Substitutions in a helical minibinder against a YpoC-like domain-containing protein

The binder covers a mostly helical surface of a YpoC-like domain-containing protein from Bacillaceae, where aromatic and aliphatic side chains lie among glutamates, glutamines and loop arginines. All structures and changes in binding described here are computational predictions, untested by experiment.

Target sequence: MSESIKPWESPEESVSTLLEQWSSLNEELHILFEKRAQKEAKPVMEKGINLFIDFLHWSNEKPVDSTTEIDFAGFKTKPVNIGERLDFIIARPTLFQSYMQLAELFIEQEKGFKKALAIKKLKK

Starting binder, 70 residues: NKVVEQIIQYLKNLKLLFEELFEALDEFKKTKSKKKKKELLDEIRFIIEQIIRQSEKLIDYIEEEEKDNN

Here is the predicted structure of the unmutated complex.
Amino acid sequence: MSESIKPWESPEESVSTLLEQWSSLNEELHILFEKRAQKEAKPVMEKGINLFIDFLHWSNEKPVDSTTEIDFAGFKTKPVNIGERLDFIIARPTLFQSYMQLAELFIEQEKGFKKALAIKKLKK
Amino acid sequence: NKVVEQIIQYLKNLKLLFEELFEALDEFKKTKSKKKKKELLDEIRFIIEQIIRQSEKLIDYIEEEEKDNN
Repeated sequence: MSESIKPWESPEESVSTLLEQWSSLNEELHILFEKRAQKEAKPVMEKGINLFIDFLHWSNEKPVDSTTEIDFAGFKTKPVNIGERLDFIIARPTLFQSYMQLAELFIEQEKGFKKALAIKKLKK
Repeated sequence: NKVVEQIIQYLKNLKLLFEELFEALDEFKKTKSKKKKKELLDEIRFIIEQIIRQSEKLIDYIEEEEKDNN
């Protein structure tokens, strides 16, 4: 199906689907890190990082542009210190600390997204 | 119990974080590169911050269980 569905234009639906995918990856990652299976965790962490980047963009109604660096200043809804935190995770995806940080970023962004969504609905 | 299992899970998280901390300290002691030493100090700080957050989550969990018993 190559027809354009623009997830950043329907963020409530696209983010809901994305968070279900993250829930599955989060469970897998927790098991892998408890078993010290860092080689197996790396590709799953990379999927989770990409999901978070999609989440960050779509929750701000922006498309993902993989050809340019992320302009964090342009996002209204973002975790505190997102640039440094995300850079750390990308550089060290096999650390248990990085997995825990990624999981915290998802929680923080979800709270911010739900708040932004509620405010938008009040203006209607 | 479920309470004991949850506390043990927080402790397992802390154990893994401390193991990563000691590994980073050992690498810091071995490396001669100033650039790598600086990167390791940053990593060490992030790990310590996570240890603090996990400890705070454990305390919050215990406080919530105390409320459920009142």

Binder helix 1 runs from Gln9, near target His30 and Glu34, to Glu20, beside target Leu95, Phe96 and Gln97. Helix 2 runs past target Phe88, Arg92 and Glu84 toward Met100 and Glu104. Substitutions always refer to the binder, and each variant is compared with its parent, the best design up to that point.

Leu17Trp/Glu20Arg/Arg53Val ranks far worse. In the parent, Leu17 rests against target Phe96 and Gln97, Glu20 hydrogen-bonds to the backbone of those residues, and Arg53 forms a salt bridge with target Glu104. The variant cannot be placed reliably, so its contacts are unknown. Added bulk, charge reversal and loss of the salt bridge could each contribute.

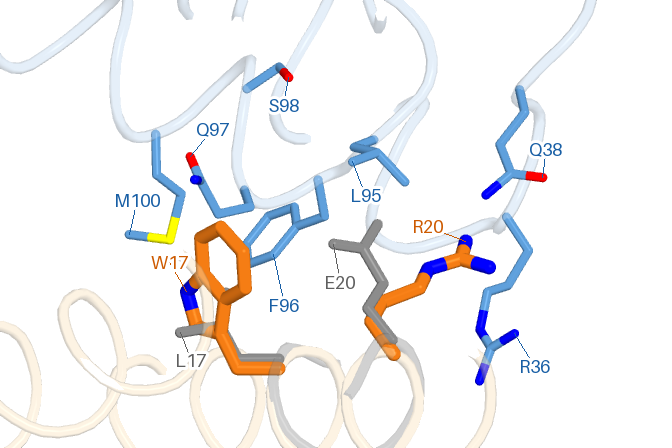
Glu20Arg and Leu17Trp overlaid on the parent's pose near target Leu95, Phe96 and Gln97, with old side chains gray, new ones orange and target residues blue. Here and below, any dashes link polar atoms that lie close in one sampled model; only those that persist from model to model count as bonds in the text.

Leu17Lys/Glu43Asp gives a large predicted loss, with no dependable binding mode. The parent's Glu43, on helix 2, lies against target Phe88 and Leu95 and pairs with Arg92. Aspartate may be too short for that role, while lysine brings a charge to the nonpolar contact with target Phe96.

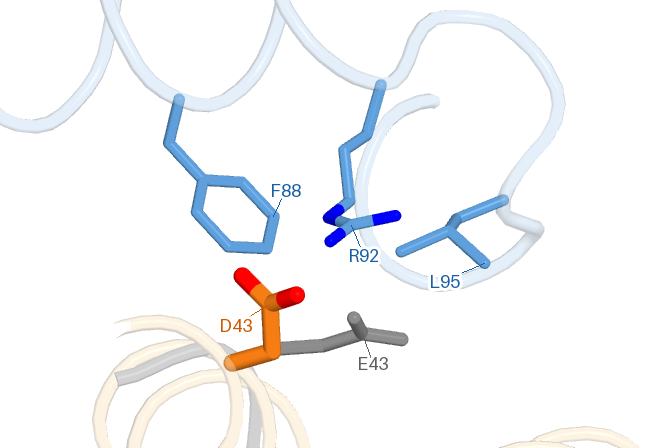
Glu43Asp overlaid on the parent's pose, with target Phe88, Arg92 and Leu95.

With Leu17Tyr/Glu20Gln, predicted affinity decreases sharply, and the binder's position is uncertain. Glutamine keeps the length of Glu20 but lacks its charge, which may weaken the hydrogen bonds to the target backbone. Tyrosine could also crowd target Phe96 and Gln97.

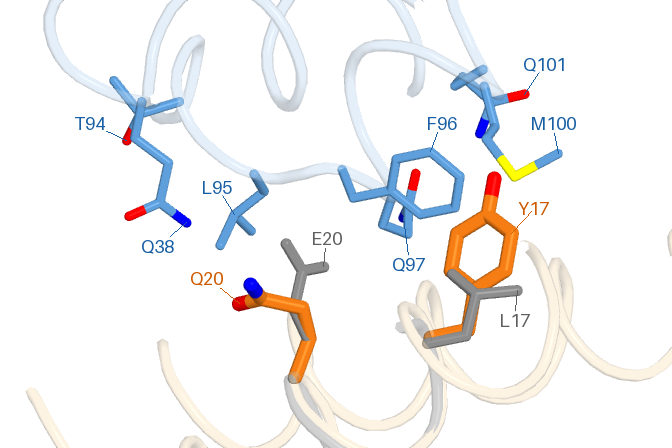
Glu20Gln and Leu17Tyr overlaid on the parent's pose, with target Leu95, Phe96 and Gln97.

Glu20Tyr/Arg45Asp ranks worse. Tyr20 still touches target Phe96 but gives up the backbone hydrogen bonds there and at Gln97, instead meeting Arg36 and hydrogen-bonding to Gln38 and the Phe33 backbone. On helix 2, Asp45 loses the salt bridge that Arg45 makes with target Glu84. The new contacts apparently do not make up for the old ones.

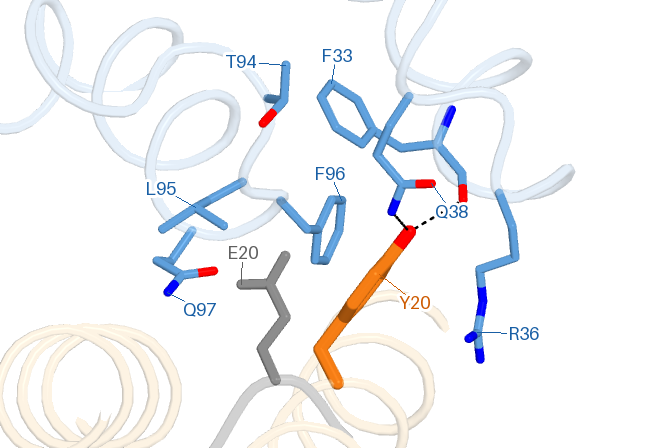
Glu20Tyr with target Phe33, Arg36, Gln38, Phe96 and Gln97.

The modelled interface deteriorates severely with Leu17Tyr/Glu19His. No reliable arrangement emerges, although Glu20 is retained. Histidine removes the acid that pairs with target Arg36, and tyrosine enlarges the side chain facing Phe96. The repeated losses suggest that position 17 is restrictive, but it has always changed alongside another residue.

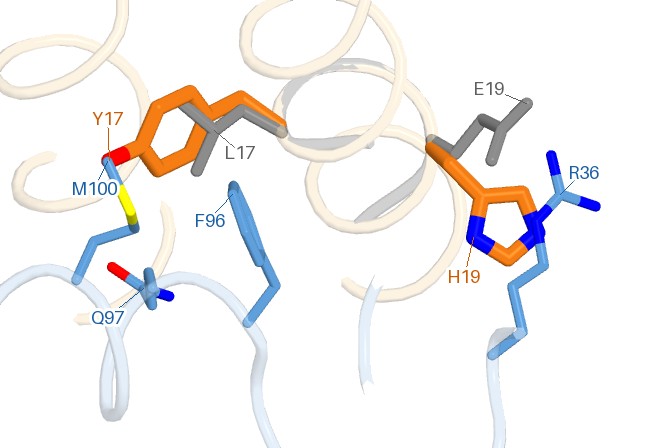
Leu17Tyr and Glu19His with target Arg36, Phe96, Gln97 and Met100.

For Glu20Ile/Glu43Met/Arg53Lys, the predicted loss is large, and docking is unresolved. Isoleucine's side chain cannot hydrogen-bond to the target backbone, and methionine cannot form a salt bridge with target Arg92. These seem likelier causes than Lys53, which preserves the positive charge opposite target Glu104.

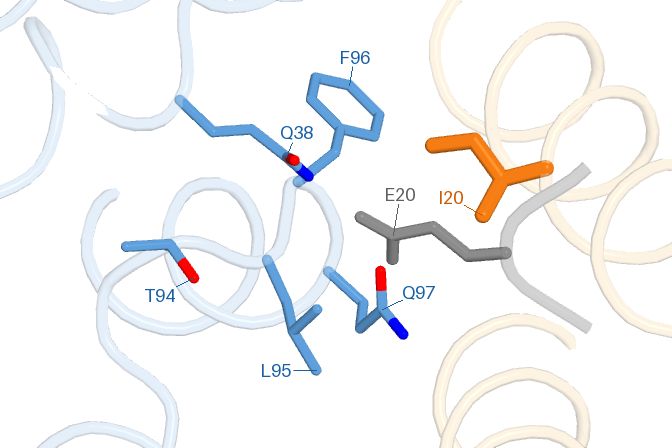
Glu20Ile with target Leu95, Phe96 and Gln97.

Lys36Glu/Gln50Glu leaves predicted affinity essentially unchanged. Binder position 36, on helix 2, makes no lasting contact in either form, and Glu50 lies against target Met100 as Gln50 does. Added contacts elsewhere, including a hydrogen bond from Asn13 to target His30, bring no net benefit. The parent is kept.

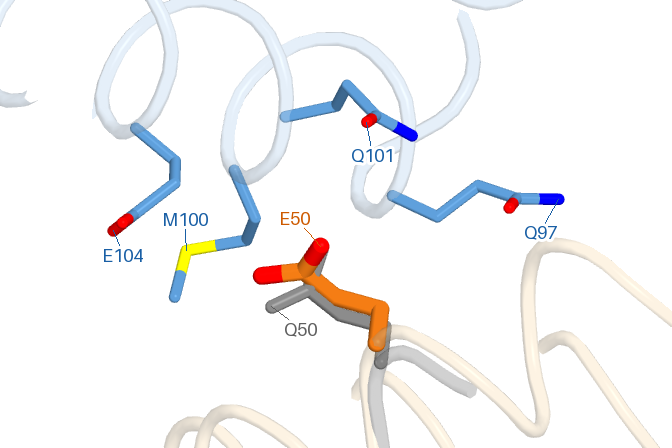
Gln50Glu with target Gln97, Met100, Gln101 and Glu104.

Glu19Ala/Glu20Ile/Glu43Asp ranks far below the parent and has no well-defined placement. It removes the acid facing target Arg36, eliminates the hydrogen-bond acceptor at the Phe96 and Gln97 backbone, and shortens the acid facing Arg92. Disturbing these polar anchors together probably explains the loss, though their shares are unknown.

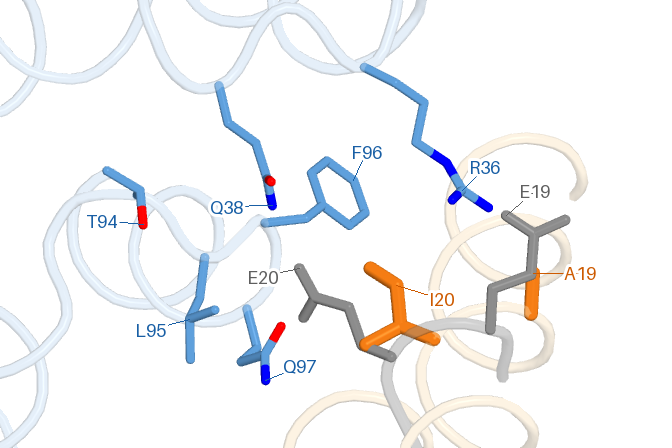
Glu20Ile and Glu19Ala with target Arg36, Leu95, Phe96 and Gln97.

Glu43Gln/Arg53Tyr ranks level with the parent, which stays in place. Gln43 retains the contacts with target Phe88 and Leu95 and replaces the Arg92 salt bridge with a hydrogen bond. Tyr53 touches target Glu104 without pairing with it, and binder Lys57 also loses its salt bridge there, while Gln50 gains a hydrogen bond to it. These charge pairs therefore appear replaceable when other polar contacts take over.

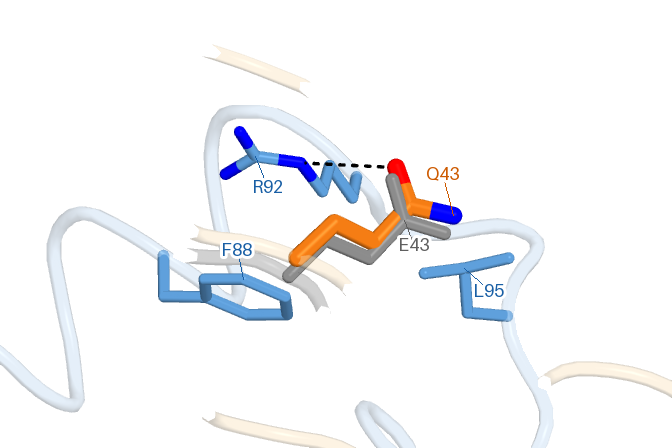
Glu43Gln with target Phe88, Arg92 and Leu95.

Predicted affinity decreases with Asn13Arg/Lys36Glu/Phe46Asn. Arg13 touches target Phe96 and Met100 just as Asn13 does, and position 36 stays clear of the target. On helix 2, Phe46 spans target Glu84, Arg85 and Phe88, whereas the smaller Asn46 reaches only Phe88. Binder Arg45 also loses its salt bridge to target Glu84, and Gln9 its hydrogen bond to Glu34. Reduced coverage around position 46 is a plausible cause.

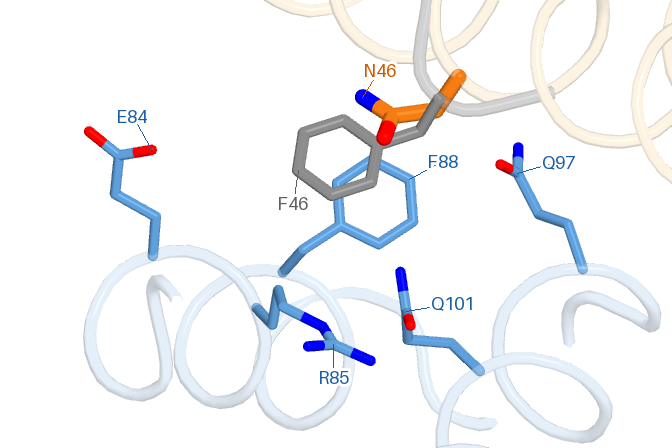
Phe46Asn with target Glu84, Arg85 and Phe88.

Phe46Arg/Gln54Thr gives a predicted gain and becomes the parent. Arg46 keeps the contact with target Phe88 and takes over the Glu84 salt bridge from Arg45; its long chain and charged tip suit an aromatic ring next to an acid. Binder Asp42 no longer sits close to the like-charged Glu84. Thr54 only grazes target Met100, which Gln54 contacts more fully, while binder Asn13 and Gln50 gain hydrogen bonds to target His30 and Glu104, respectively. Arg46 is the likelier contributor, although it is not tested alone.

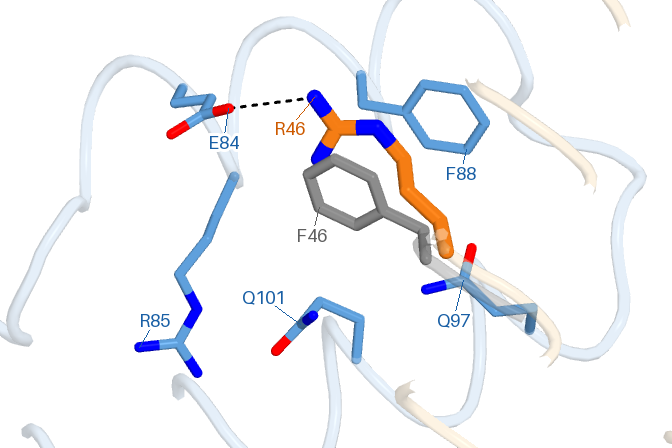
Phe46Arg with target Glu84, Arg85 and Phe88.

The modelled interface improves with Leu16Met/Glu20Asp/Gln50Met, and all three substitutions are carried forward. On helix 1, Met16 adds target Phe33 to the Glu34 and Phe96 contacts of leucine. Asp20 preserves the backbone hydrogen bonds to target Phe96 and Gln97, so a shorter acid can serve here. Met50 gives up the hydrogen bond to target Glu104 but lies along Gln97, Met100, Gln101 and Glu104. The flexible methionines may fit these surfaces more closely. In this model, Arg46 retains only its contact with target Phe88.

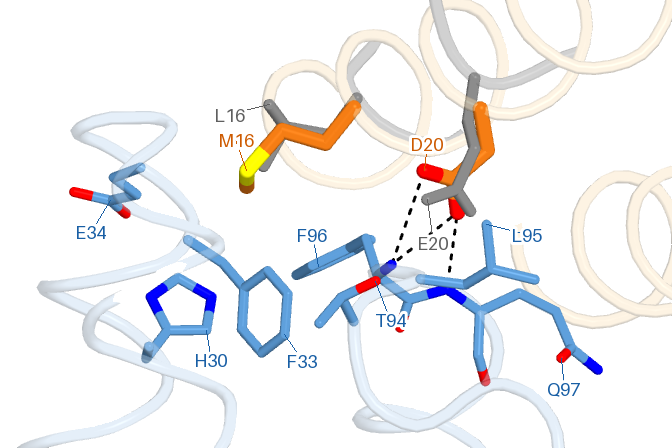
Glu20Asp and Leu16Met with target Phe33, Glu34, Leu95, Phe96 and Gln97.

Arg46Gln/Met50Gln ranks far worse than the new parent. Gln46 still touches target Phe88 but carries no positive charge. Gln50 recovers the hydrogen bond to target Glu104 and loses the contact with Gln101. Binder Asn13 also loses its bond to target His30, while Glu27 gains a salt bridge to Arg92. Poorer packing at position 50 may contribute, but the contacts do not fully explain the size of the drop.

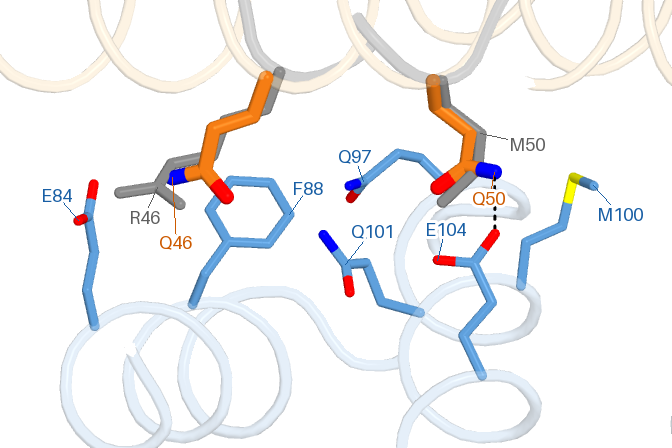
Met50Gln and Arg46Gln with target Glu84, Phe88, Met100, Gln101 and Glu104.

Asp42Glu/Arg46Gln produces a predicted loss. Asp42 only brushes target Phe88, and Glu42 makes no persistent contact. Gln46 meets Phe88 as arginine does, so the contacts offer little explanation. Since Met50 is retained, the result suggests a preference for arginine at position 46, perhaps through longer-range attraction to target Glu84.

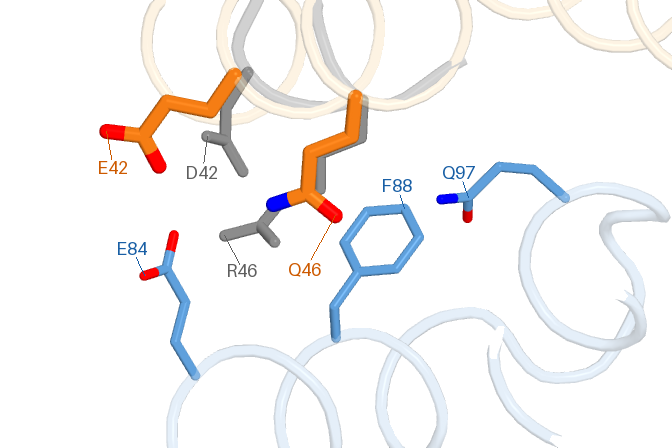
Arg46Gln and Asp42Glu with target Glu84, Phe88 and Gln97.

With Glu39Asp/Glu43Ile/Met50Gln, the modelled interface deteriorates. Binder position 39 stays out of contact. Ile43 touches target Phe88 and Arg92 but loses both the salt bridge and the Leu95 contact. Gln50 hydrogen-bonds to target Gln101 and Glu104, and binder Asp20 gains a salt bridge to Arg36. These polar additions apparently fail to offset the loss of methionine packing and of a polar partner for Arg92.

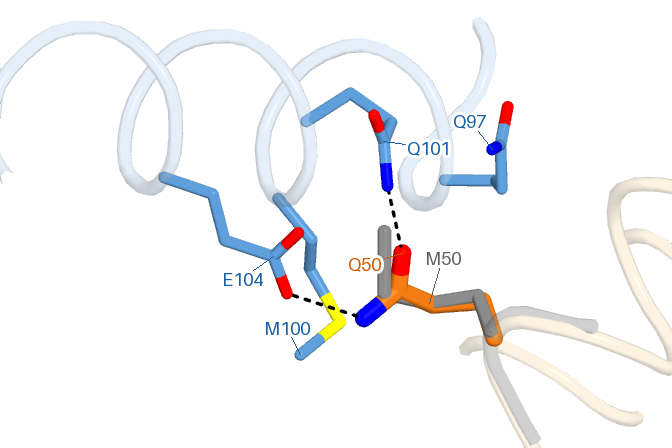
Met50Gln with target Gln97, Met100, Gln101 and Glu104.

Predicted affinity decreases steeply for Asn13Leu/Asp20Thr/Arg46Tyr, which cannot be positioned with confidence. Leucine cannot make the hydrogen bond from Asn13 to target His30, threonine removes the carboxylate at the Phe96 and Gln97 backbone, and tyrosine removes the positive charge beside Phe88. The result fits the earlier losses on removing the acid at position 20, without isolating that cause.

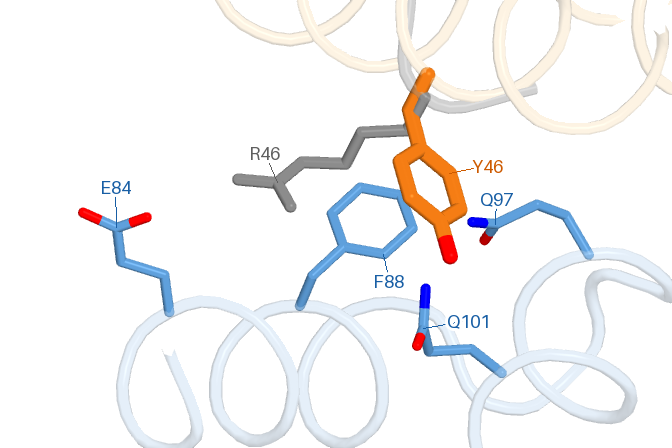
Arg46Tyr overlaid on the parent's pose, with target Glu84, Phe88 and Gln97.

Met16Leu/Asp20Glu/Phe28Tyr ranks worse. Leu16 loses target Phe33, Glu20 makes the same contacts as Asp20, and binder position 28 has no stable contact in either form. Binder Glu19 also lies less closely against target Arg36, while Arg53 gains packing against Glu104. Because Met50 remains, the helix 1 pair of Met16 and Asp20 probably contributes to the earlier gain, though an effect of Tyr28 cannot be excluded.

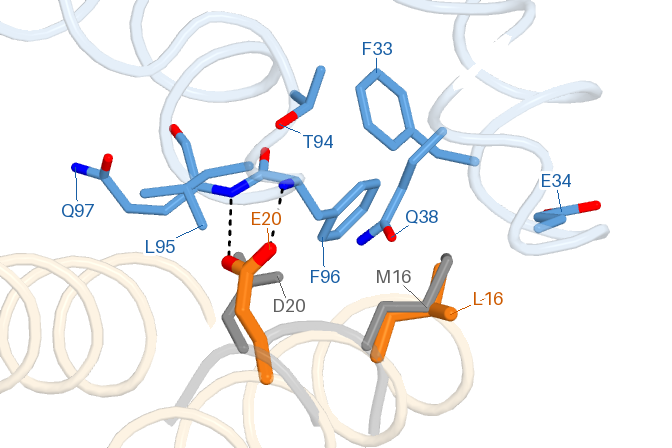
Asp20Glu and Met16Leu with target Phe33, Glu34, Leu95, Phe96 and Gln97.

The best design overall carries Leu16Met/Glu20Asp/Phe46Arg/Gln50Met/Gln54Thr. It ranks far better than the starting binder, and its interface is predicted with confidence.

Final binder: NKVVEQIIQYLKNLKMLFEDLFEALDEFKKTKSKKKKKELLDEIRRIIEMIIRTSEKLIDYIEEEEKDNN

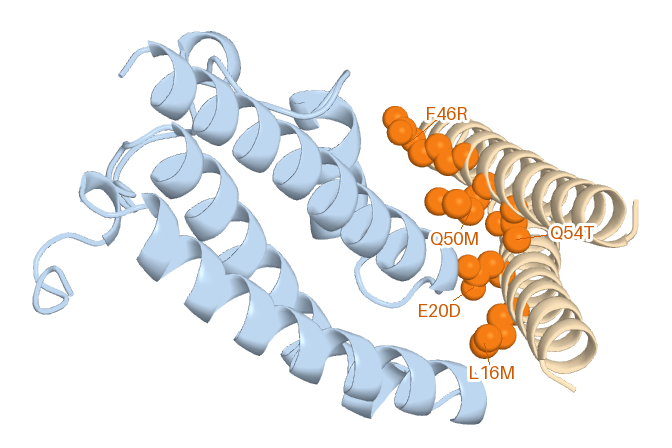
The final complex, with the target pale blue, the binder pale orange and side chains that differ from the start shown as orange spheres.

The predictions favor a binder centered on target Phe96 and Gln97. Binder position 20 suits an acid, with aspartate in the best design, probably because a carboxylate accepts hydrogen bonds from exposed backbone amides at the start of a target helix. Every variant lacking that acid ranks worse. Leucine is favored at position 17 over aromatic residues or lysine, and methionine at position 16 extends the contact to target Phe33. Binder Asn13 and Glu19 supply polar partners for target His30 and Arg36.

On helix 2, the predictions favor arginine at position 46 against target Phe88, methionine at position 50 along Met100 and Gln101, and glutamate or glutamine at position 43 to reach Arg92. Variants with a shorter or nonpolar residue at 43, or with asparagine, glutamine or tyrosine at 46, rank worse and are best avoided. The salt bridges from binder Arg53 and Lys57 to target Glu104 appear less critical. Because every variant combines substitutions, each single-position preference remains an inference.